# Nanobody variants against an acidic, partly hydrophobic face of DctD

A surface that mixes hydrophobic side chains with carboxylates poses a chemical problem: a binder gains by covering the nonpolar groups, but pays for any charge it cuts off from water without supplying a partner. This site on DctD, the C4-dicarboxylate transport transcriptional regulatory protein from Zetaproteobacteria, is such a surface, and the binder is a nanobody (VHH). Every structure and change in binding described here is computed, not measured.

Target sequence: MPIYIVDDNSDLSEFLSCLLTDIGYTTHSFSHPSDAIAHMQKTRQKPSILITDYNLPAMNGFELHLKALSLFENIKTIVISGRNVSEKIGKLHFLQKPFSPDEIAQLIQSIKTNDE

Starting nanobody: QVQLQESGGGLVQAGGSLRLSCTTSGQFSRFLILSWFRQAPGEEREFVGAIRLSNGSTDYADSVKGRFTISRDNAKNTFYLQMNSLKTEDTAVYYCARRREYEGVQYHQVWGQGTQVTVSS

The two are predicted to dock like this:
């Protein structure tokens, strides 16, 4: 199951896709949250992890998580932001920009290990 | 995971030329820094040169400036070290390396296995 990356910053989205692919993950990137939701609906494929920026067009990353939950159980979501938004995202995982490759790789590994 | 493979090493006479290749399993992107290092017996690994794919800028160690050139072929996921006017002191194991950079922060350094270059007088 691929990792979804949802961020309207195309440079960061491309960078994350390249970084995660280098370390062995399959990714799908979306610049708009509606495209991510439409892809989930069309393919009926649950993302292994949803990585989303908090600030998105039309909705925030927490709202995107909730829409994904309407489609699949137990969606695992990492919210990324340049500002600390941890109080606005409940118990979702949070990663503040800038972050090292070790931070995101370790967080992803931790999430996948707990899911098993 | 991304892997690097060097090729093109060998024995060459002083004054000669040799071209090393480094093929990577990952695609090139503008976030990459591609580099060459070398290590002679009993010495520490030293920087030879690098190319920053974000803007195409190059940097070379003083000892190789004007003699060595880094280039790339994006379609083949391969970058090269063209070595001209070789000297016996260029004898070393040559390593390619790659890392990613975003907004001045560098991530994830990957090394090749090395290829021997021997320059005879």
């Amino acid at each position: 199951m691929p990792i979804y990356i949802v961020d309207d910053n195309s440079d960061l989205s491309e960078f994350l896709s390249c970084l995660l692919t280098d370390i062995g993950y399959t990714t799908h990137s979306f610049s708009h949250p509606s495209d991510a939701i439409a892809h989930m609906q069309k393919t009926r494929q649950k993302p292994s992890i949803l990585i989303t920026d908090y600030n998105l067009p039309a909705m925030n990353g927490f709202e995107l998580h909730l829409k994904a939950l309407s489609l699949f159980e137990n969606i695992k979501t990492i919210v990324i932001s340049g500002r600390n938004v941890s109080e606005k995202i409940g118990k979702l995982h949070f990663l503040q920009k800038p972050f090292s490759p070790d931070e995101i790789a370790q967080l992803i590994q931790s999430i996948k290990t707990n899911d098993e | 995971q991304v892997q690097l493979q060097e090729s093109g090493g060998g024995l060459v006479q002083a004054g000669g030329s040799l071209r090393l290749s480094c093929t990577t399993s990952g695609q090139f992107s503008r976030f990459l820094i591609l580099s060459w290092f070398r290590q002679a017996p009993g010495e520490e690994r030293e920087f030879v040169g690098a190319i920053r794919l974000s803007n195409g800028s190059t940097d070379y160690a003083d000892s190789v400036k004007g003699r060595f050139t880094i280039s790339r072929d994006n379609a083949k996921n391969t970058f090269y070290l063209q070595m001209n006017s070789l000297k016996t002191e260029d004898t070393a194991v040559y390593y390619c390396a790659r890392r990613r950079e975003y907004e001045g922060v560098q991530y994830h350094q990957v090394w090749g296995q090395g290829t021997q270059v021997t320059v005879s007088s």

Numbering runs sequentially along each chain and follows no antibody scheme. On the target, a helix presents L12, F15, C18, L19 and I23 among the acidic D11, E14 and D22, and the stretch from P98 to D102 lies alongside. Each step makes one swap in the template, meaning the best design so far.

## CDR3 across the target helix

Step 1 is Y102→Q, which replaces a CDR3 tyrosine lying against target D11, L12 and F15. The swap is predicted to render the binder less potent at binding the target, and the template keeps Y102. The variant cannot be placed reliably on the target, so its contacts are unknown. A flexible, polar amide is probably a poor substitute for a ring beside leucine and phenylalanine.

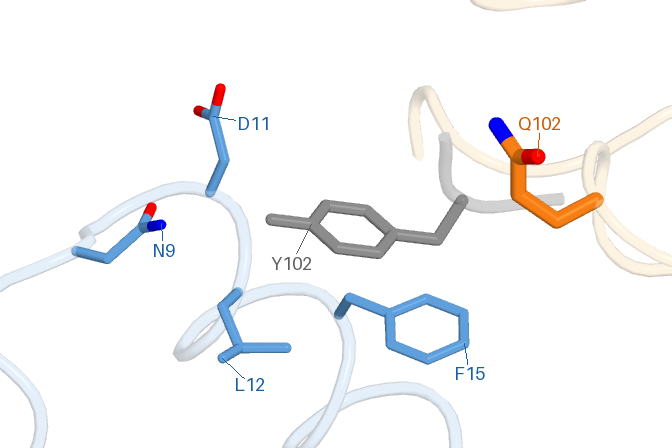
Y102→Q laid onto the earlier design's pose, with the old side chain in gray, the new one in orange and target N9, D11, L12 and F15 in blue. Throughout, dashed lines are the polar contacts of just the one model drawn; the description keeps to bonds found in a majority of the models.

Step 2, R100→Y, replaces a CDR3 arginine that rests on target C18 and D22 and forms a salt bridge with the latter. With this swap, the modelled association improves greatly, and Y100 enters the template. The tyrosine covers target F15, C18, L19 and D22, and hydrogen-bonds to D22 and the backbone of C18. It likely suits this spot because it buries hydrophobic surface while still giving the carboxylate a partner.

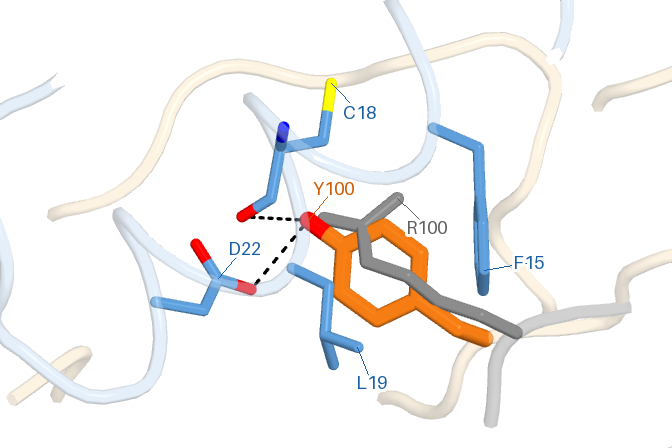
R100→Y with target F15, C18, L19 and D22.

Step 3, Y107→S, shrinks a CDR3 residue whose ring touches target F15 and P101. Once it is made, the binder is expected to grip the target far more tightly than the template does, so S107 is carried forward.

The serine touches only target P101, and other binder residues shift: Y100 reaches that proline too, F31 meets target C18, and the backbone of H108 hydrogen-bonds to target D102. Binder V2 loses its backbone hydrogen bond with target D22, and binder H108 leaves target L19. The bulky ring may have kept its neighbours from settling onto the surface.

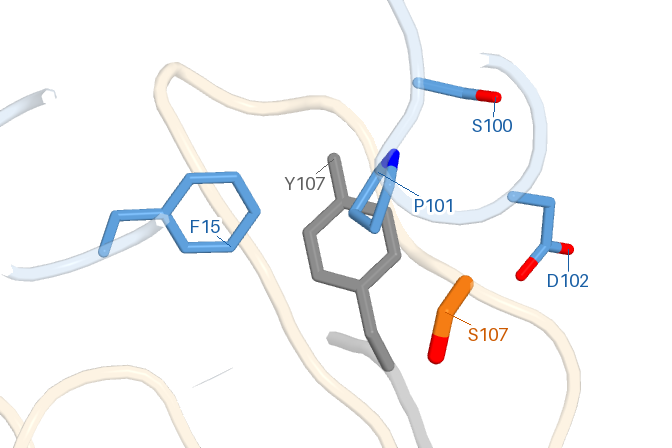
Y107→S with target F15, S100, P101 and D102.

## The helix around target D11, E14 and F15

Step 4 makes F31→N in CDR1, where the phenylalanine sits against target E14, F15 and C18. In the prediction, the variant behaves as a severely compromised binder, and F31 stays. No dependable binding geometry emerges. Asparagine is plausibly too small and polar to cover target F15 and its surroundings.

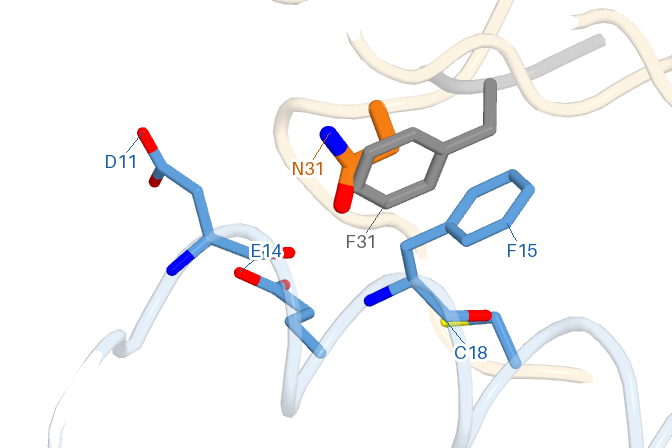
F31→N with target D11, E14, F15 and C18.

Step 5, Y102→F, removes the hydroxyl from a tyrosine that contacts target D11, L12 and F15 and, in this template, hydrogen-bonds to the backbone of L12. The swap leaves the binder's predicted potency about where it was, and the template is unchanged. Phenylalanine touches the same residues without the hydrogen bond, while binder V105 picks up target F99. The ring appears to matter more than its hydroxyl.

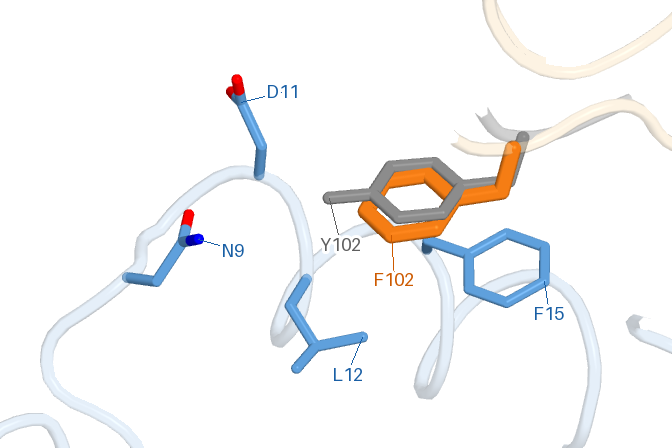
Y102→F with target N9, D11, L12 and F15.

Step 6, R30→H, replaces the CDR1 arginine that forms salt bridges with target D11 and E14. With histidine, the computed association seems to deteriorate, so R30 is retained. The new side chain only grazes those acids. Being shorter and mostly uncharged at neutral pH, it presumably cannot pair with them as arginine does.

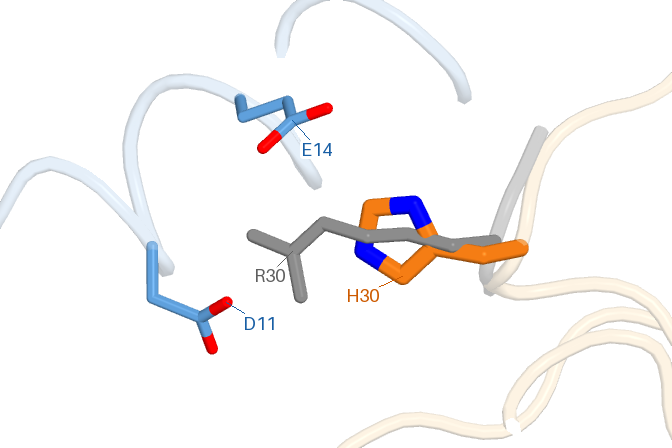
R30→H with target D11 and E14.

## The flanks of the site, at target D102 and E14

Step 7, S107→G, removes the small side chain resting on target P101. The binder is now predicted to hold the target more tightly than the template does, and G107 is adopted.

Glycine itself only brushes target P101 and D102. Elsewhere, binder Q1 and V2 form backbone-to-backbone hydrogen bonds with target I23 and D22, respectively. Binder H108 returns to target L19 while giving up packing and a hydrogen bond at D102, and binder F31 leaves target C18. The benefit therefore looks indirect: the lack of a side chain, or glycine's freer backbone, may let the nanobody seat better.

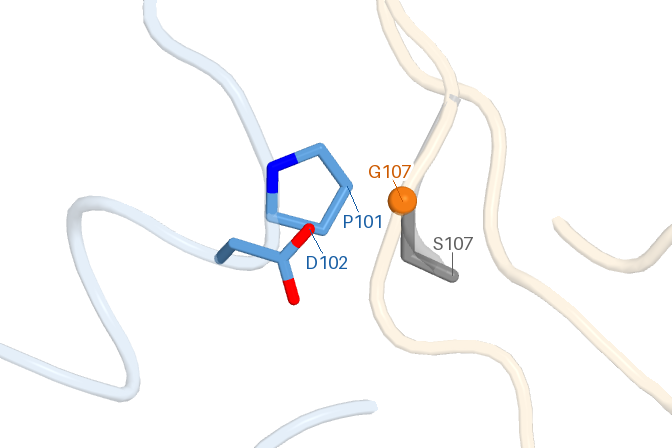
S107→G with target P101 and D102.

Step 8 is H108→Q. This CDR3 histidine lies against target L19 and I23, and its backbone hydrogen-bonds to target D102. The variant is modelled as a compromised binder and is set aside. Glutamine keeps the backbone bond but leans on target D102 instead of L19 and I23, and the bond between binder Q1 and target I23 disappears. The flat imidazole is probably a better cover for those aliphatic side chains.

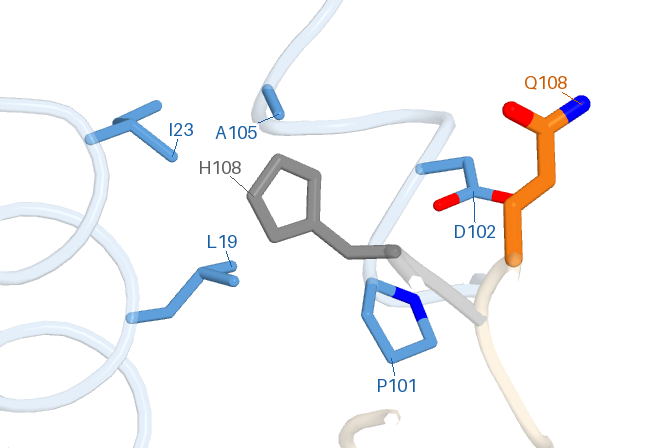
H108→Q with target L19, I23, P101, D102 and A105.

Step 9, F31→L, puts an aliphatic side chain in place of the ring that now touches target E14 and F15. It renders the binder far less potent in the prediction, and the template keeps F31. As with asparagine, the model gives no trustworthy placement. Hydrophobicity alone seems insufficient here, which suggests a need for the ring's size or flat face.

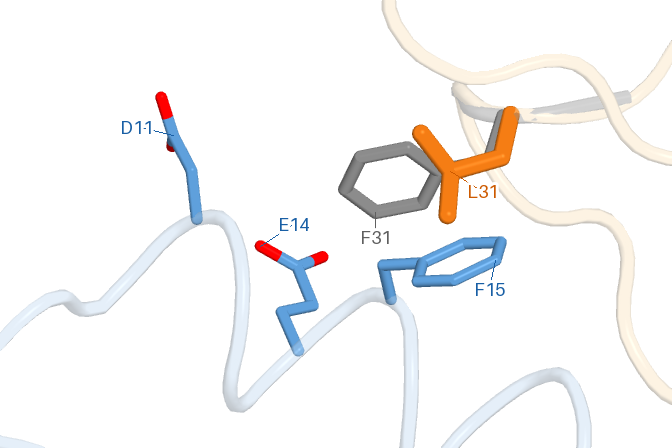
F31→L laid onto the earlier design's pose, with target D11, E14 and F15.

Step 10, G107→D, adds a carboxylate where glycine skims target P101 and D102. With it, the predicted association deteriorates sharply, and G107 stays. The aspartate presses on P101 and brings its negative charge close to that of target D102. Binder H108 moves from target L19 toward D102, binder F31 regains target C18, and the backbone bonds of binder Q1 and V2 are lost. Charge repulsion probably adds to the cost of fitting a side chain here.

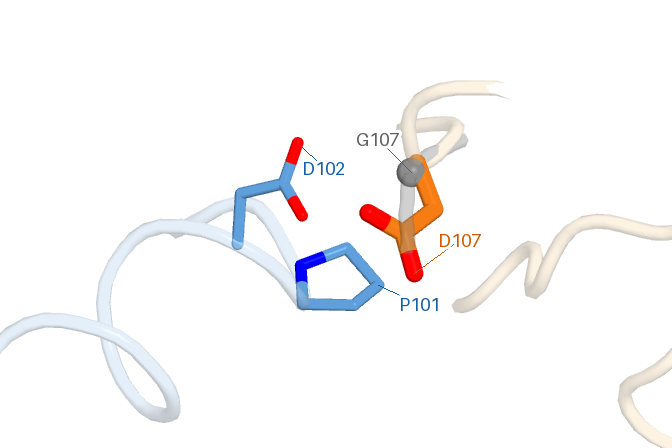
G107→D with target P101 and D102.

## The centre of the site, from target F15 to D22

Step 11 is Y100→H. In the template, this tyrosine spans target F15, C18, L19, D22 and P101, with hydrogen bonds to D22 and the C18 backbone. Once the swap is made, the binder is expected to grip far more loosely, so Y100 remains. The variant's position on the target is uncertain. Histidine is aromatic and can hydrogen-bond, but it may be too short and polar to do tyrosine's job.

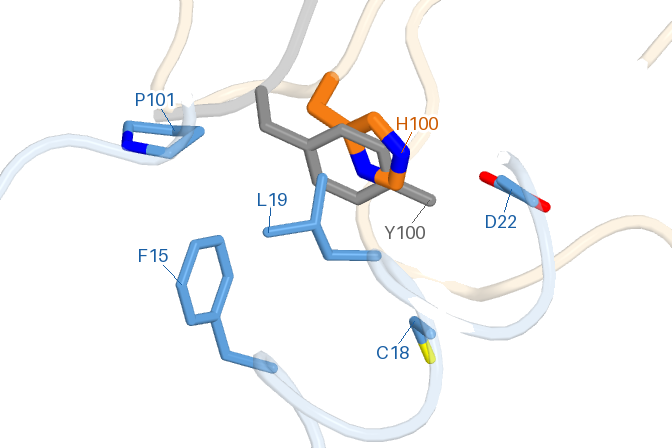
Y100→H with target F15, C18, L19, D22 and P101.

Step 12, Y100→L, exchanges the same ring and its hydrogen-bonding hydroxyl for a purely hydrophobic side chain. The variant behaves as a much poorer binder in the model and is not kept. Leucine still meets target F15, L19 and P101, but neither touches nor bonds to C18 and D22. Binder H108 also slips from target L19 and I23 toward D102, and binder Q1 loses its backbone bond. Covering only the nonpolar part of this spot is apparently not enough.

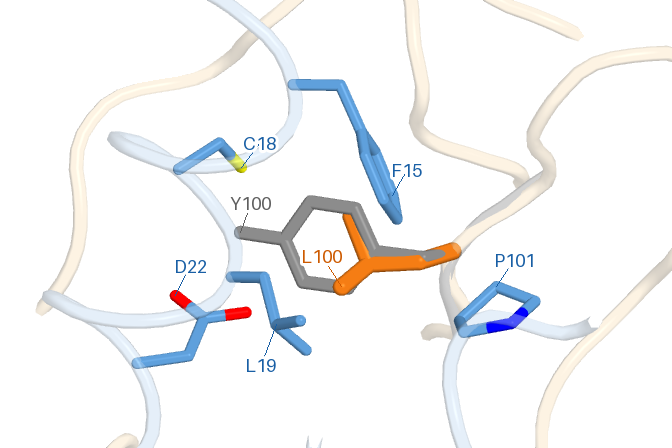
Y100→L with target F15, C18, L19, D22 and P101.

Step 13, Y100→V, sets a short, branched side chain over the surface that tyrosine covers. The swap is predicted to make the binder much less potent, and the template stands. Valine contacts target F15, C18 and L19, misses D22 and P101, and makes none of tyrosine's hydrogen bonds. Neighbouring contacts rearrange, with binder V105 reaching target P101 and binder H108 leaving target L19, among other shifts. Taken together, the variants at binder position 100 suggest that it needs both a broad ring and a polar tip with enough reach.

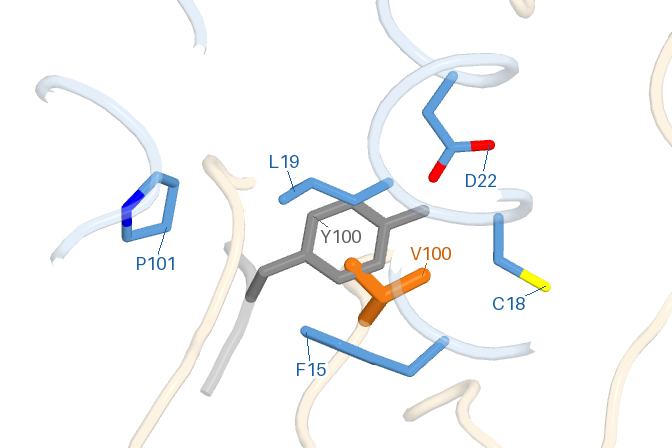
Y100→V with target F15, C18, L19, D22 and P101.

## CDR1 and CDR3 around the rim

Step 14, G107→P, puts proline in place of the glycine that lightly touches target P101 and D102. With this swap, the computed association falls off steeply, and G107 is retained. Proline makes no lasting contact with the target. Binder G104 gains a backbone bond with target F99, and binder V105 and F31 meet target F15 and C18, respectively. However, binder Y100 stops packing against C18, and the backbone bonds of binder Q1 and V2 vanish. Proline's constrained backbone likely reshapes the loop.

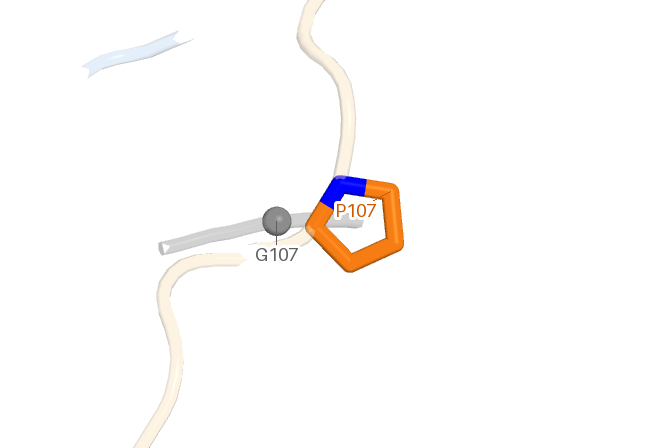
G107→P with the old binder laid onto the new pose and no target residue near enough to draw.

Step 15, Q27→F, changes a CDR1 residue that has no persistent contact with the target. The binder is then predicted to grip about as tightly as the template does, and Q27 stays. Phenylalanine finds no steady partner either, so the position probably lies outside the working interface.

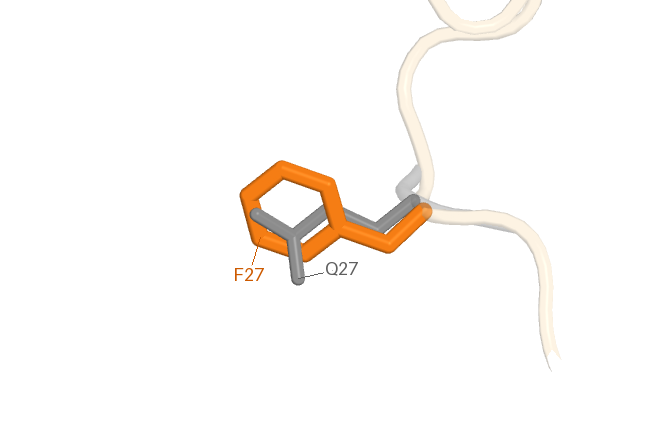
Q27→F, with no target residue near enough to draw.

Step 16, G107→T, adds a small, branched side chain where glycine grazes target P101 and D102. The variant is modelled as a badly compromised binder and is dropped. Threonine and binder V105 both settle on target P101, while binder Y100 loses it. Binder H108 comes off target L19, and binder Q1 loses its bond to target I23. Even this modest bulk may wedge the loop away from its preferred seat.

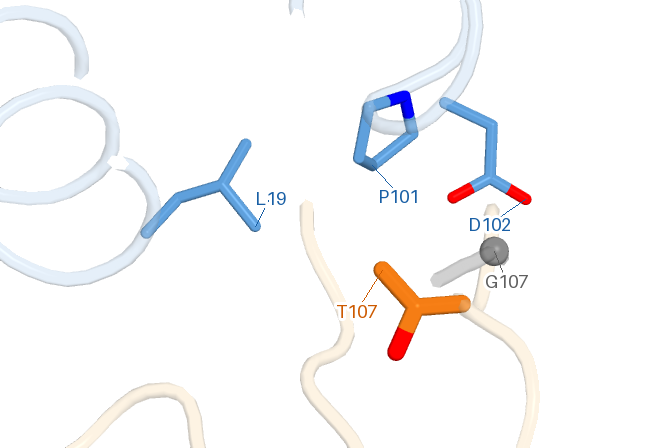
G107→T with target L19, P101 and D102.

Step 17, S29→Y, enlarges a CDR1 residue that rests on target C18. The swap renders the binder neither more nor less potent in the prediction, so the template keeps S29. Tyrosine touches the same cysteine, as binder F31 now does too. The ring seems to be accommodated without adding much.

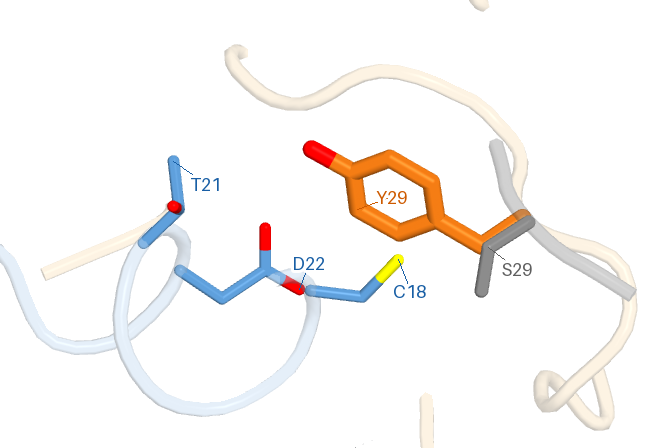
S29→Y with target C18, T21 and D22.

Step 18, S29→M, replaces that serine on target C18 with a long, flexible side chain. With methionine, the modelled association seems to weaken, and S29 stays. The contact with C18 persists, while the backbone bond between binder Q1 and target I23 is lost. The local contacts do not explain why methionine fares worse than tyrosine.

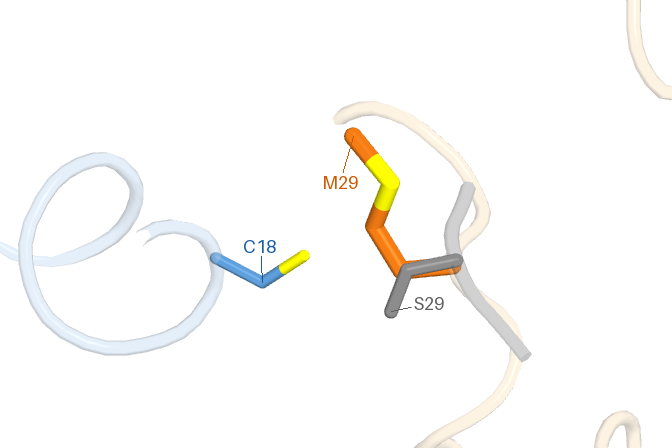
S29→M with target C18.

Step 19 tries Y102→F in the G107 template, where the tyrosine lies on target D11, L12 and F15. Once it is made, the binder is expected to hold on about as tightly as before, and Y102 is left in place. Phenylalanine reproduces those contacts, again suggesting that the hydroxyl is dispensable.

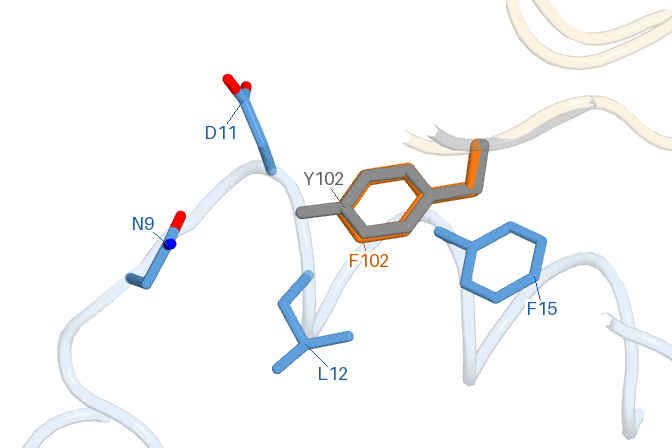
Y102→F with target N9, D11, L12 and F15.

## The whole interface

The best design of the series carries R100→Y and Y107→G, the latter by way of serine. It is predicted to bind far better than the starting nanobody, and its interface is modelled with confidence.

Final nanobody: QVQLQESGGGLVQAGGSLRLSCTTSGQFSRFLILSWFRQAPGEEREFVGAIRLSNGSTDYADSVKGRFTISRDNAKNTFYLQMNSLKTEDTAVYYCARRYEYEGVQGHQVWGQGTQVTVSS

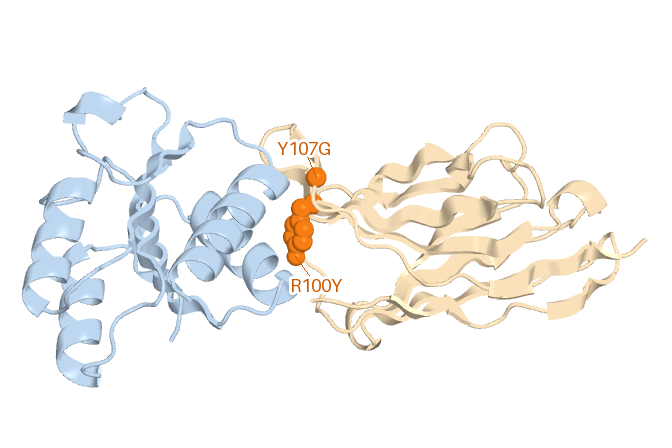
The final complex, with the target in pale blue, the binder in pale orange and the side chains that differ from the start as orange spheres.

The predictions favor a binder that lays rings over the target's hydrophobic helix face. Tyrosine at binder position 100 is central, covering target F15, C18, L19 and P101 while hydrogen-bonding to D22 and the C18 backbone. Around it, the preferred binder residues are phenylalanine at 31 against target E14 and F15, tyrosine or phenylalanine at 102 against target D11, L12 and F15, and histidine at 108 over target L19 and I23.

The target's acids are met by arginines. Binder R30 pairs with target D11 and E14, and binder R98 with target D22, although no swap tests R98. Binder position 107 does best as glycine, which appears to leave room for CDR3 to settle and for the backbone of binder Q1 and V2 to bond to the end of the target helix. The larger side chains tried at binder positions 27 and 29 bring no predicted gain.

The predictions disfavor smaller or non-aromatic replacements for the binder's rings, even hydrophobic ones, and the loss of the long, positive side chain at 30. At binder position 107, the things to avoid are bulk, branching, a rigid backbone and a negative charge next to target D102.